A nanobody against the DUF1659 domain-containing protein of Peptococcus simiae

The starting design was a 125-residue nanobody modelled against a helix and the neighbouring strand and loop of the DUF1659 domain-containing protein from Peptococcus simiae. All structures and binding outcomes here are predictions, untested by experiment.

Target: MALTLKSKRLRVAMNVGEDAKGKKRIRSRSFANINFDANESQLHSACTAVASLLTGSPDEFSLVTENVLTAG

Starting nanobody: QVQLQESGGGLVQPGGSLRLSCAASGLTSSDYLFGWFRQAPGKEREFVAMINDILHLIDYADSVKGRFTISRDNGKNTVYLQMDSLKPEDTAVYYCAALGVYRDGINPYRVEYSWGQGTQVTVSS

The predicted pose of the binder on its target:
């Protein structure tokens, strides 16, 4: 039984203020097809740099992976 | 010290093309984010495009999507901006930037920009 990595996607979520009810408004930017060899430190540094270019303040950085389950 | 040197600016007619180059030296790691920014007279500097080659991250300002292409030649440490279908509103000084991340605490990270001197792009009929 094995997980085989199919894809990685990086998501940078920014807090861009509040709506009329005082709830946070989140605007996300996603980057598909990121390099499989990137380690977590590199990914976090890149998210930090990307966030510095975007309106608002960082809310959450996430790595989304898709894996294939195979009989192994 | 990261040092950046832009070239390739000039005068071009609307609809024309230019390719900007940014030669980088003094890189201390492989995970810099590179960007192009521009500043028109009387306006603040604005983001144009970014690339992180290791992560395959590329993005553009909405105003240039489909017309501009950022790329990097890792063998020469050179970042390019191919500008097609140029419009008068693209007239500006274009700056190359390298963004390094410094970790000086648990959660807040500091981003440090290194800037080139700029190259003038003028789009005029």
């Amino acid at each position: 039984m094995a997980l085989t990595l199919k894809s990685k996607r990086l998501r940078v979520a920014m807090n861009v203020g509040e709506d009329a009810k005082g709830k946070k408004r989140i605007r996300s930017r996603s980057f598909a097809n990121i390099n499989f060899d990137a380690n977590e430190s590199q990914l976090h540094s890149a998210c930090t740099a990307v966030a510095s270019l975007l309106t608002g303040s960082p809310d959450e950085f996430s790595l989304v992976t898709e894996n294939v389950l195979t009989a192994g | 010290q990261v040092q950046l040197q832009e070239s390739g600016g000039g005068l071009v007619q609307p609809g024309g093309s230019l390719r900007l180059s940014c030669a980088a030296s003094g890189l201390t790691s492989s995970d810099y984010l590179f960007g192009w920014f521009r500043q028109a007279p009387g306006k603040e500097r604005e983001f144009v495009a970014m690339i992180n080659d290791i992560l395959h991250l590329i993005d553009y300002a909405d105003s240039v999507k489909g017309r501009f292409t950022i790329s990097r030649d890792n063998g020469k440490n050179t970042v390019y901006l191919q500008m097609d279908s140029l419009k008068p509103e693209d007239t500006a000084v274009y700056y190359c930037a390298a963004l390094g991340v410094y970790r000086d605490g648990i959660n807040p990270y500091r981003v440090e920009y290194s800037w080139g001197q700029g190259t003038q792009v003028t789009v005029s009929s």

Numbering is sequential along each chain, with no antibody scheme. The binder's CDR3 lay along the target helix from His44 to Leu53, joined by Leu33 of CDR1 and framework residues Phe37 and Phe47. CDR2 covered target Phe31, formed a salt bridge with target Arg29 and made backbone hydrogen bonds to target Asn35. Each round mutated the best design so far, called the parent.

Round 1. Carrying M50W, the binder formed a weaker predicted interaction than the parent. Met50 in CDR2 had nestled against target Phe31, Val50 and Leu53, whereas the variant could not be placed reliably. A rigid indole was probably too bulky for a space that flexible methionine fitted.

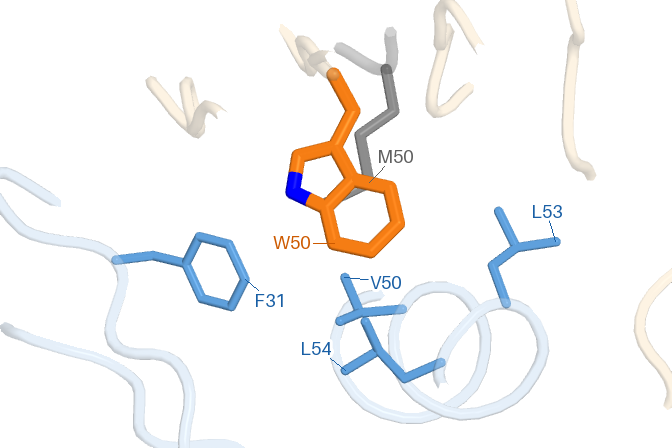
M50W beside target Phe31, Val50, Leu53 and Leu54, with the old side chain gray, the new one orange and target residues blue. Each close-up shows one of several predicted models, with close polar atoms joined by dashes; the text goes by what most predictions agree on, which may be fewer bonds.

Round 2. The modelled interaction between the target and the R103Q variant was essentially unaffected. Arg103 in CDR3 had only grazed target Ser41, and glutamine made no lasting contact, suggesting that the charge contributed little. The parent stayed.

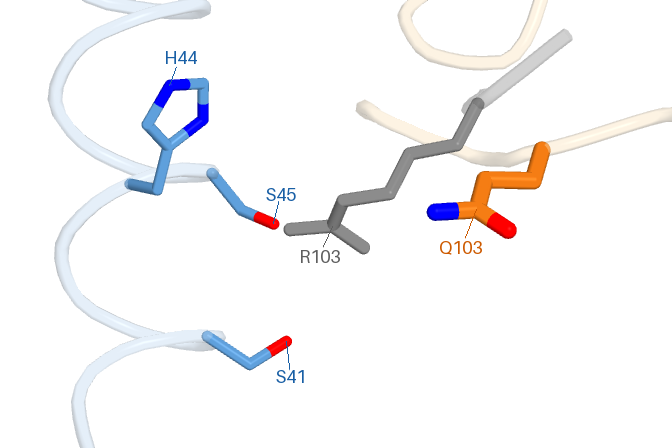
R103Q near target Ser41, His44 and Ser45.

Round 3. The L57V+R103Y+Y109L variant was predicted to be a far worse binder than the parent. Binder Leu57 had rested on target Phe31 and Ile34, and binder Tyr109 on target His44. Shortening both may have removed useful packing, but without a dependable pose or separate tests, no one mutation could be blamed.

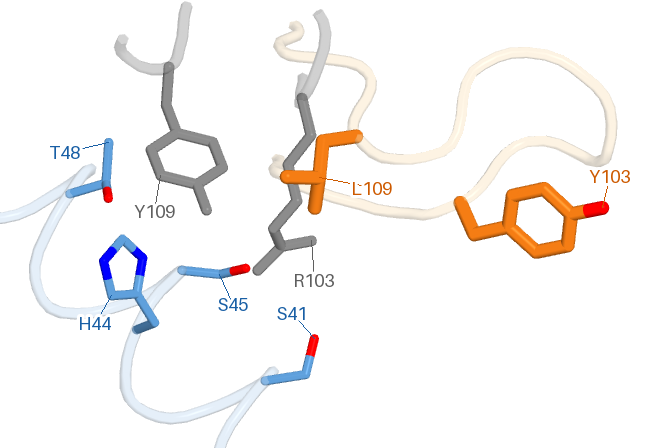
Y109L and R103Y, overlaid on the parent's pose, near target Ser41, His44, Ser45 and Thr48.

Round 4. Scored D59Y. Verdict: a predicted gain. This CDR2 position traded its salt bridge with target Arg29 for a hydrogen bond and stayed against target Phe31, while binder Leu57 picked up target Val50. An aromatic ring probably suited this largely nonpolar patch better than a carboxylate. The variant became the parent.

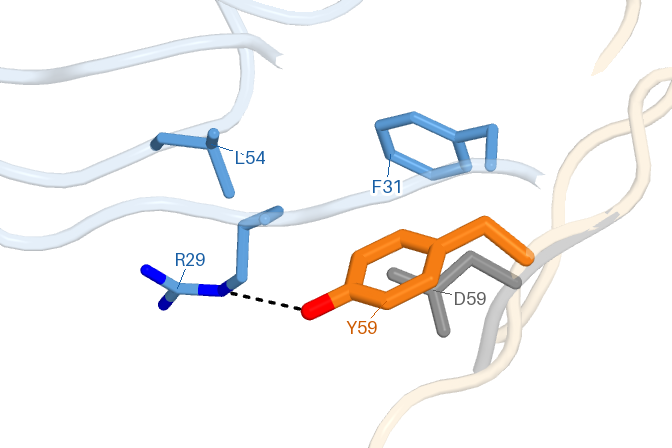
D59Y beside target Arg29, Phe31 and Leu54.

Round 5. With L55V, the binder formed a stronger computed interaction than the parent. In the parent, Leu55 of CDR2 touched target Ala38 and Gln42. Valine kept these and the backbone hydrogen bond to target Asn35, and also reached target Leu43 and Ala46. The shorter branched side chain apparently seated more snugly where the target loop meets the helix. L55V was carried forward.

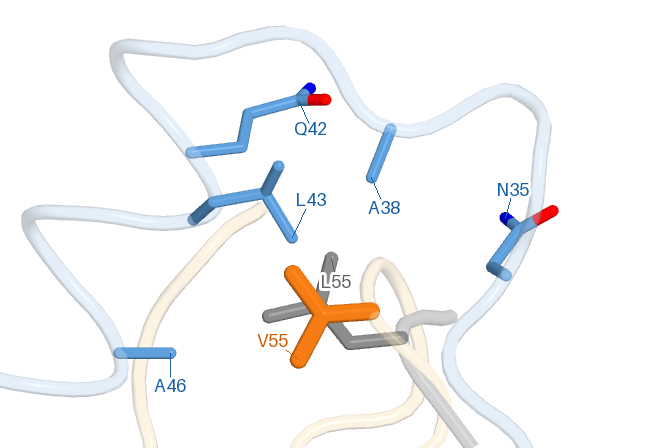
L55V among target Asn35, Ala38, Gln42, Leu43 and Ala46.

Round 6. Y109E left the predicted interaction about where it was. Tyr109 in CDR3 had leaned on target His44 and Thr48, and glutamate hydrogen-bonded to both. The new bonds may have just offset the loss of the ring and the cost of desolvating a charge. The parent was retained.

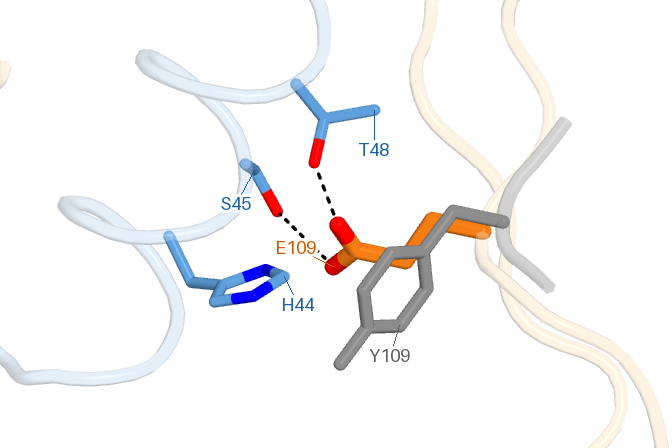
Y109E beside target His44, Ser45 and Thr48.

Round 7. The Y59W+V101G+Y113I variant was modelled to be about as good a binder as the parent. Trp59 lost the hydrogen bond to target Arg29 but spread onto target Val50 and Leu53. In CDR3, Gly101 gave up target Ser45, Thr48 and Ala49, and Ile113 gave up target Ser52 and Leu53. Gains and losses plausibly cancelled, and the variant was set aside.

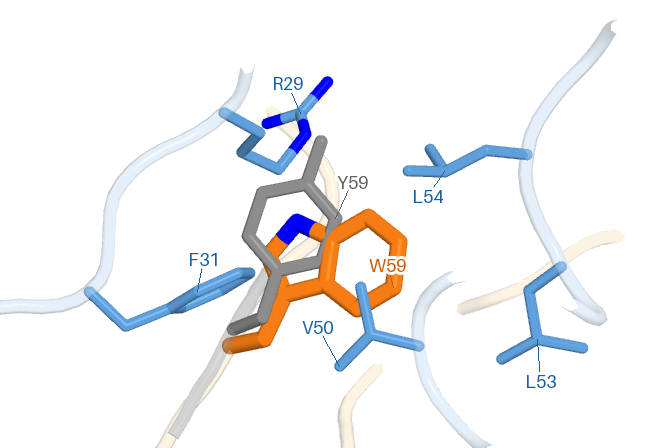
Y59W among target Arg29, Phe31, Val50, Leu53 and Leu54.

Round 8. Scored Y59I+V111G+Y113H. Verdict: a large predicted loss. Ile59 touched target Phe31 and Val50 but no longer Arg29 or Leu54. Binder positions 111 and 113 both let go of the helix, where they had held target Thr48, Ser52 and Leu53. Weakening CDR2 and CDR3 together probably left nothing to compensate.

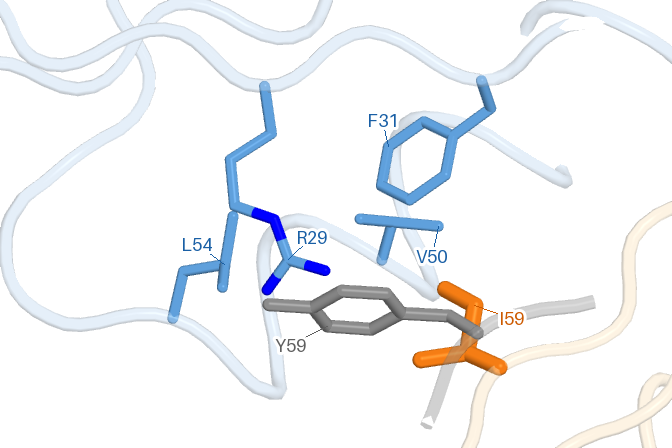
Y59I beside target Arg29, Phe31, Val50 and Leu54.

Round 9. Carrying I54V, the binder roughly matched the parent in predicted binding. Either residue at this CDR2 position touched target Gln42 and hydrogen-bonded through its backbone to target Asn35, so the extra carbon seemed unimportant. Ile54 stayed.

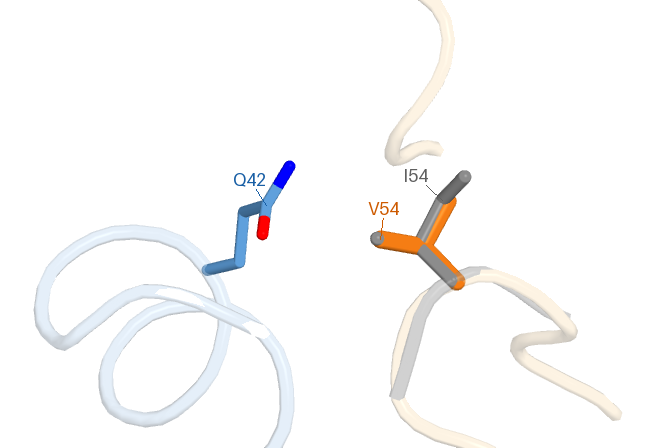
I54V beside target Gln42.

Round 10. The computed interaction with the H56G variant was largely unchanged. His56 in CDR2 had rested on target Asn35, while glycine only skimmed target Ala32 through Asn35. Binder Asp53 gained a backbone hydrogen bond to target Asn35, perhaps making up for the missing ring. The mutation was not kept.

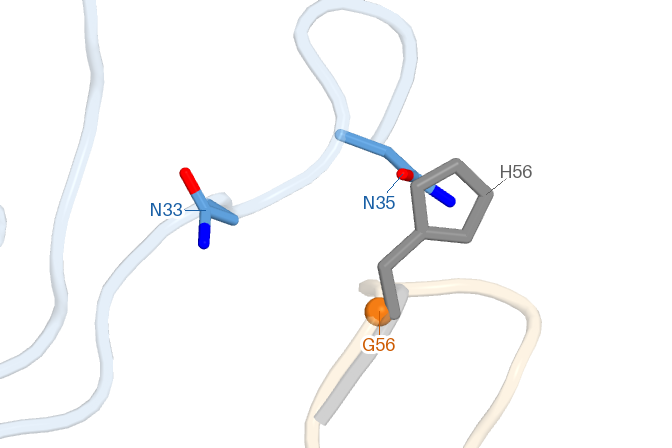
H56G near target Asn33 and Asn35.

Round 11. The I58Y+Y109E+Y113T variant was predicted to be a better binder than the parent. Glu109 again hydrogen-bonded to target His44 and Thr48. Tyr58 in CDR2, like isoleucine, merely brushed target Phe31, and Thr113 lost target Ser52 and Leu53. Elsewhere, binder Leu33 gained target Val50, while binder Tyr59 lost its hydrogen bond to target Arg29. These contacts did not readily explain the gain, and Y109E alone had been neutral. All three mutations entered the parent.

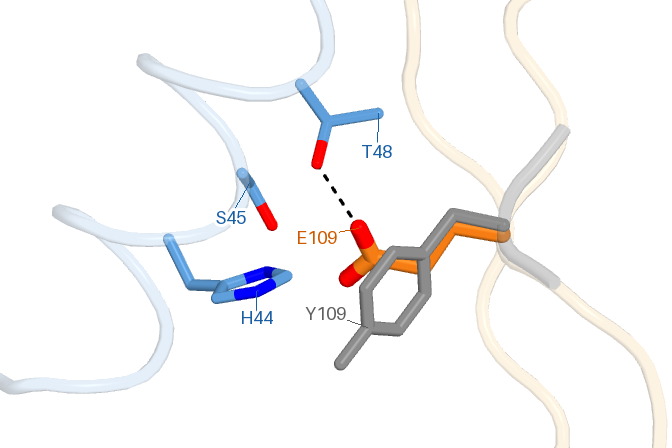
Y109E with target His44, Ser45 and Thr48.

Round 12. Scored Y59W. Verdict: a predicted gain. In this parent, binder Tyr59 lay against only target Phe31, whereas tryptophan covered target Arg29, Phe31, Val50, Leu53 and Leu54. The larger ring appeared to bridge strand and helix, supporting the idea that it had offset the CDR3 losses in round 7. Y59W was kept.

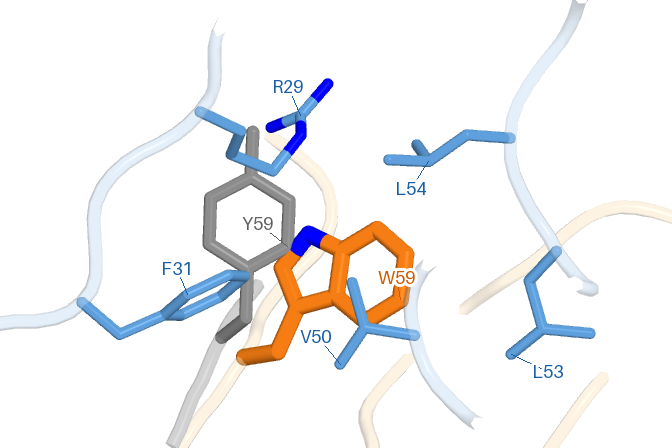
Y59W with target Arg29, Phe31, Val50, Leu53 and Leu54.

Round 13. Carrying D31A+I54S+V55P, the binder formed a far weaker predicted interaction than the parent. No trustworthy pose emerged. Asp31 in CDR1 had been peripheral, but binder Ile54 and Val55 had both made backbone hydrogen bonds to target Asn35. Proline lacks an amide hydrogen and constrains the backbone, making it a likely culprit, though it was not tested alone.

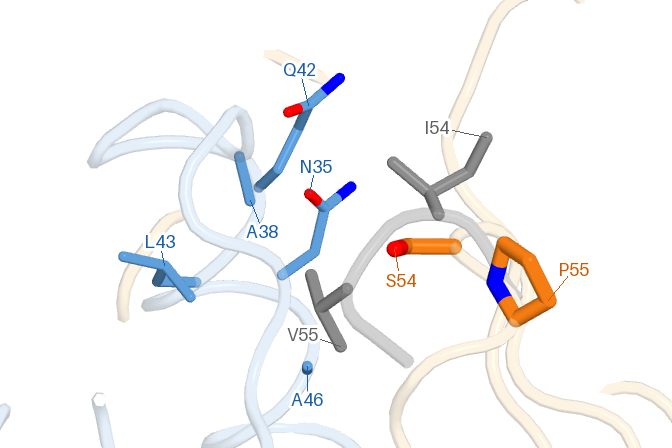
V55P and I54S, overlaid on the parent's pose, near target Asn35, Ala38, Gln42, Leu43 and Ala46.

Round 14. The modelled interaction with the L99Y+E109H+V111L variant suffered. In CDR3, Leu99 had sat on target Ala49 and Leu53, and Val111 on target Thr48 and Ser52, yet their larger replacements hardly met the helix. His109 lost the hydrogen bonds to target His44 and Thr48. Added bulk may have lifted the loop off this face of small side chains.

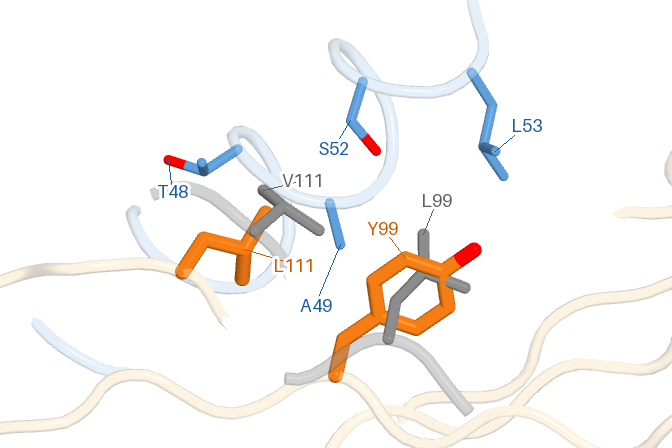
L99Y and V111L beside target Thr48, Ala49, Ser52 and Leu53.

Round 15. The D31L+V101D+V111H variant was computed to be a worse binder than the parent. Leu31 made no stable contact, Asp101 lost target Ser45, Thr48 and Ala49, and His111 only grazed target Ser52. Binder Glu109 also lost target Thr48. Charged or bulky polar groups seemed poor substitutes for the two valines, though their effects were not separated.

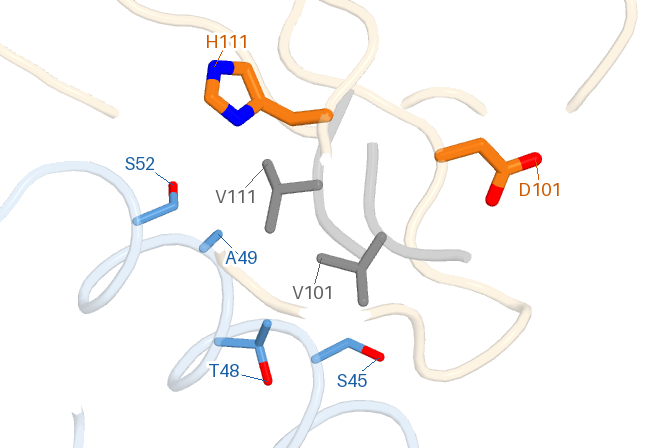
V111H and V101D near target Ser45, Thr48, Ala49 and Ser52.

Round 16. Scored I54K. Verdict: neutral for predicted binding. Lysine lost the contact with target Gln42 but preserved the backbone hydrogen bond to target Asn35. As with valine, the main chain seemed to matter more here than the side chain. The parent stood.

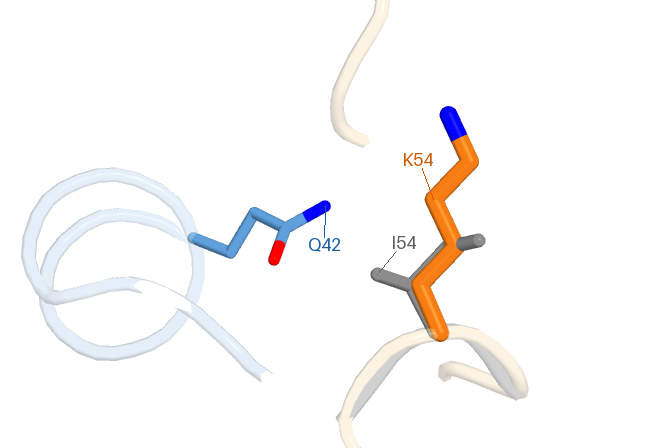
I54K near target Gln42.

Round 17. With D31Q, the binder's expected interaction about equalled the parent's. Asp31 had skimmed target Gln42 and Ser45, and glutamine settled against both, hydrogen-bonding to the backbone of the former. Binder Leu99 and Val101 meanwhile lost target Ala49 and Thr48, respectively, which may have cancelled any benefit. Asp31 stayed.

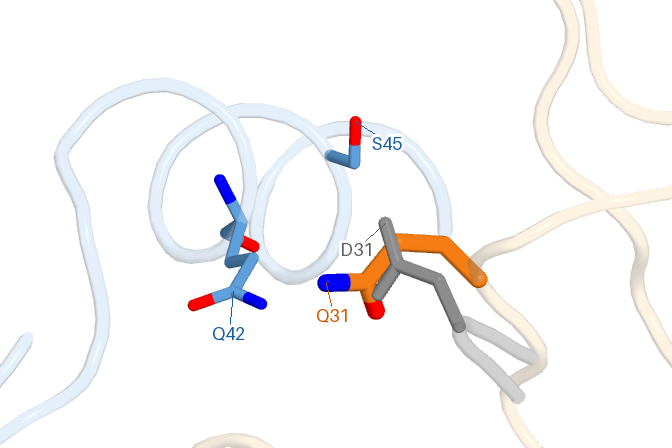
D31Q beside target Gln42 and Ser45.

Round 18. The predicted interaction with the V55T variant suffered badly. Threonine kept the backbone hydrogen bond to target Asn35 but lost target Ala38 and Ala46. Because threonine and valine are nearly the same shape, the likely cause was a hydroxyl in a niche suited to a methyl group. The mutation was dropped.

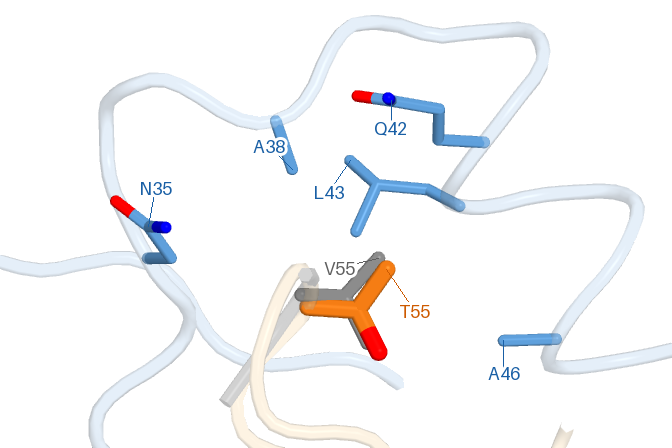
V55T among target Asn35, Ala38, Gln42, Leu43 and Ala46.

The best design came from round 12 and carried L55V+I58Y+D59W+Y109E+Y113T. Its interface was modelled with confidence, and it was predicted to bind far better than the starting nanobody.

Final nanobody: QVQLQESGGGLVQPGGSLRLSCAASGLTSSDYLFGWFRQAPGKEREFVAMINDIVHLYWYADSVKGRFTISRDNGKNTVYLQMDSLKPEDTAVYYCAALGVYRDGINPERVETSWGQGTQVTVSS

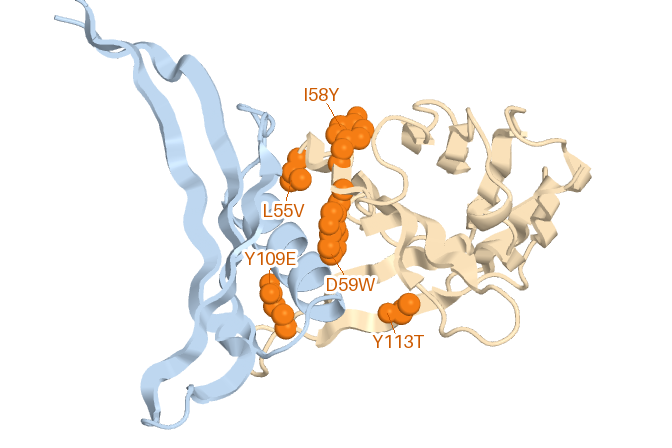
The final complex, with the target pale blue, the binder pale orange and side chains that differ from the start as orange spheres.

Against this target, the predictions favored nonpolar side chains sized to each site. The clearest cases were in CDR2: tryptophan at 59, spanning target Phe31 and the helix end around Leu53, and valine at 55, against target Ala38 and Ala46, with the backbone of binder residues 54 and 55 bonded to target Asn35. Binder Met50 and Leu57 completed this patch. Along the helix, the models favored keeping binder Leu99, Val101 and Val111, although that evidence came from combined mutations. Binder Glu109 supplied hydrogen bonds to target His44 and Thr48, but featured in a gain only alongside I58Y and Y113T.

Binder positions 31, 54, 56 and 103 tolerated the single mutations tried without improving. The predictions argued against tryptophan at 50 and a polar side chain at 55, and, less certainly, against proline at 55 and extra bulk or charge at 99, 101 and 111.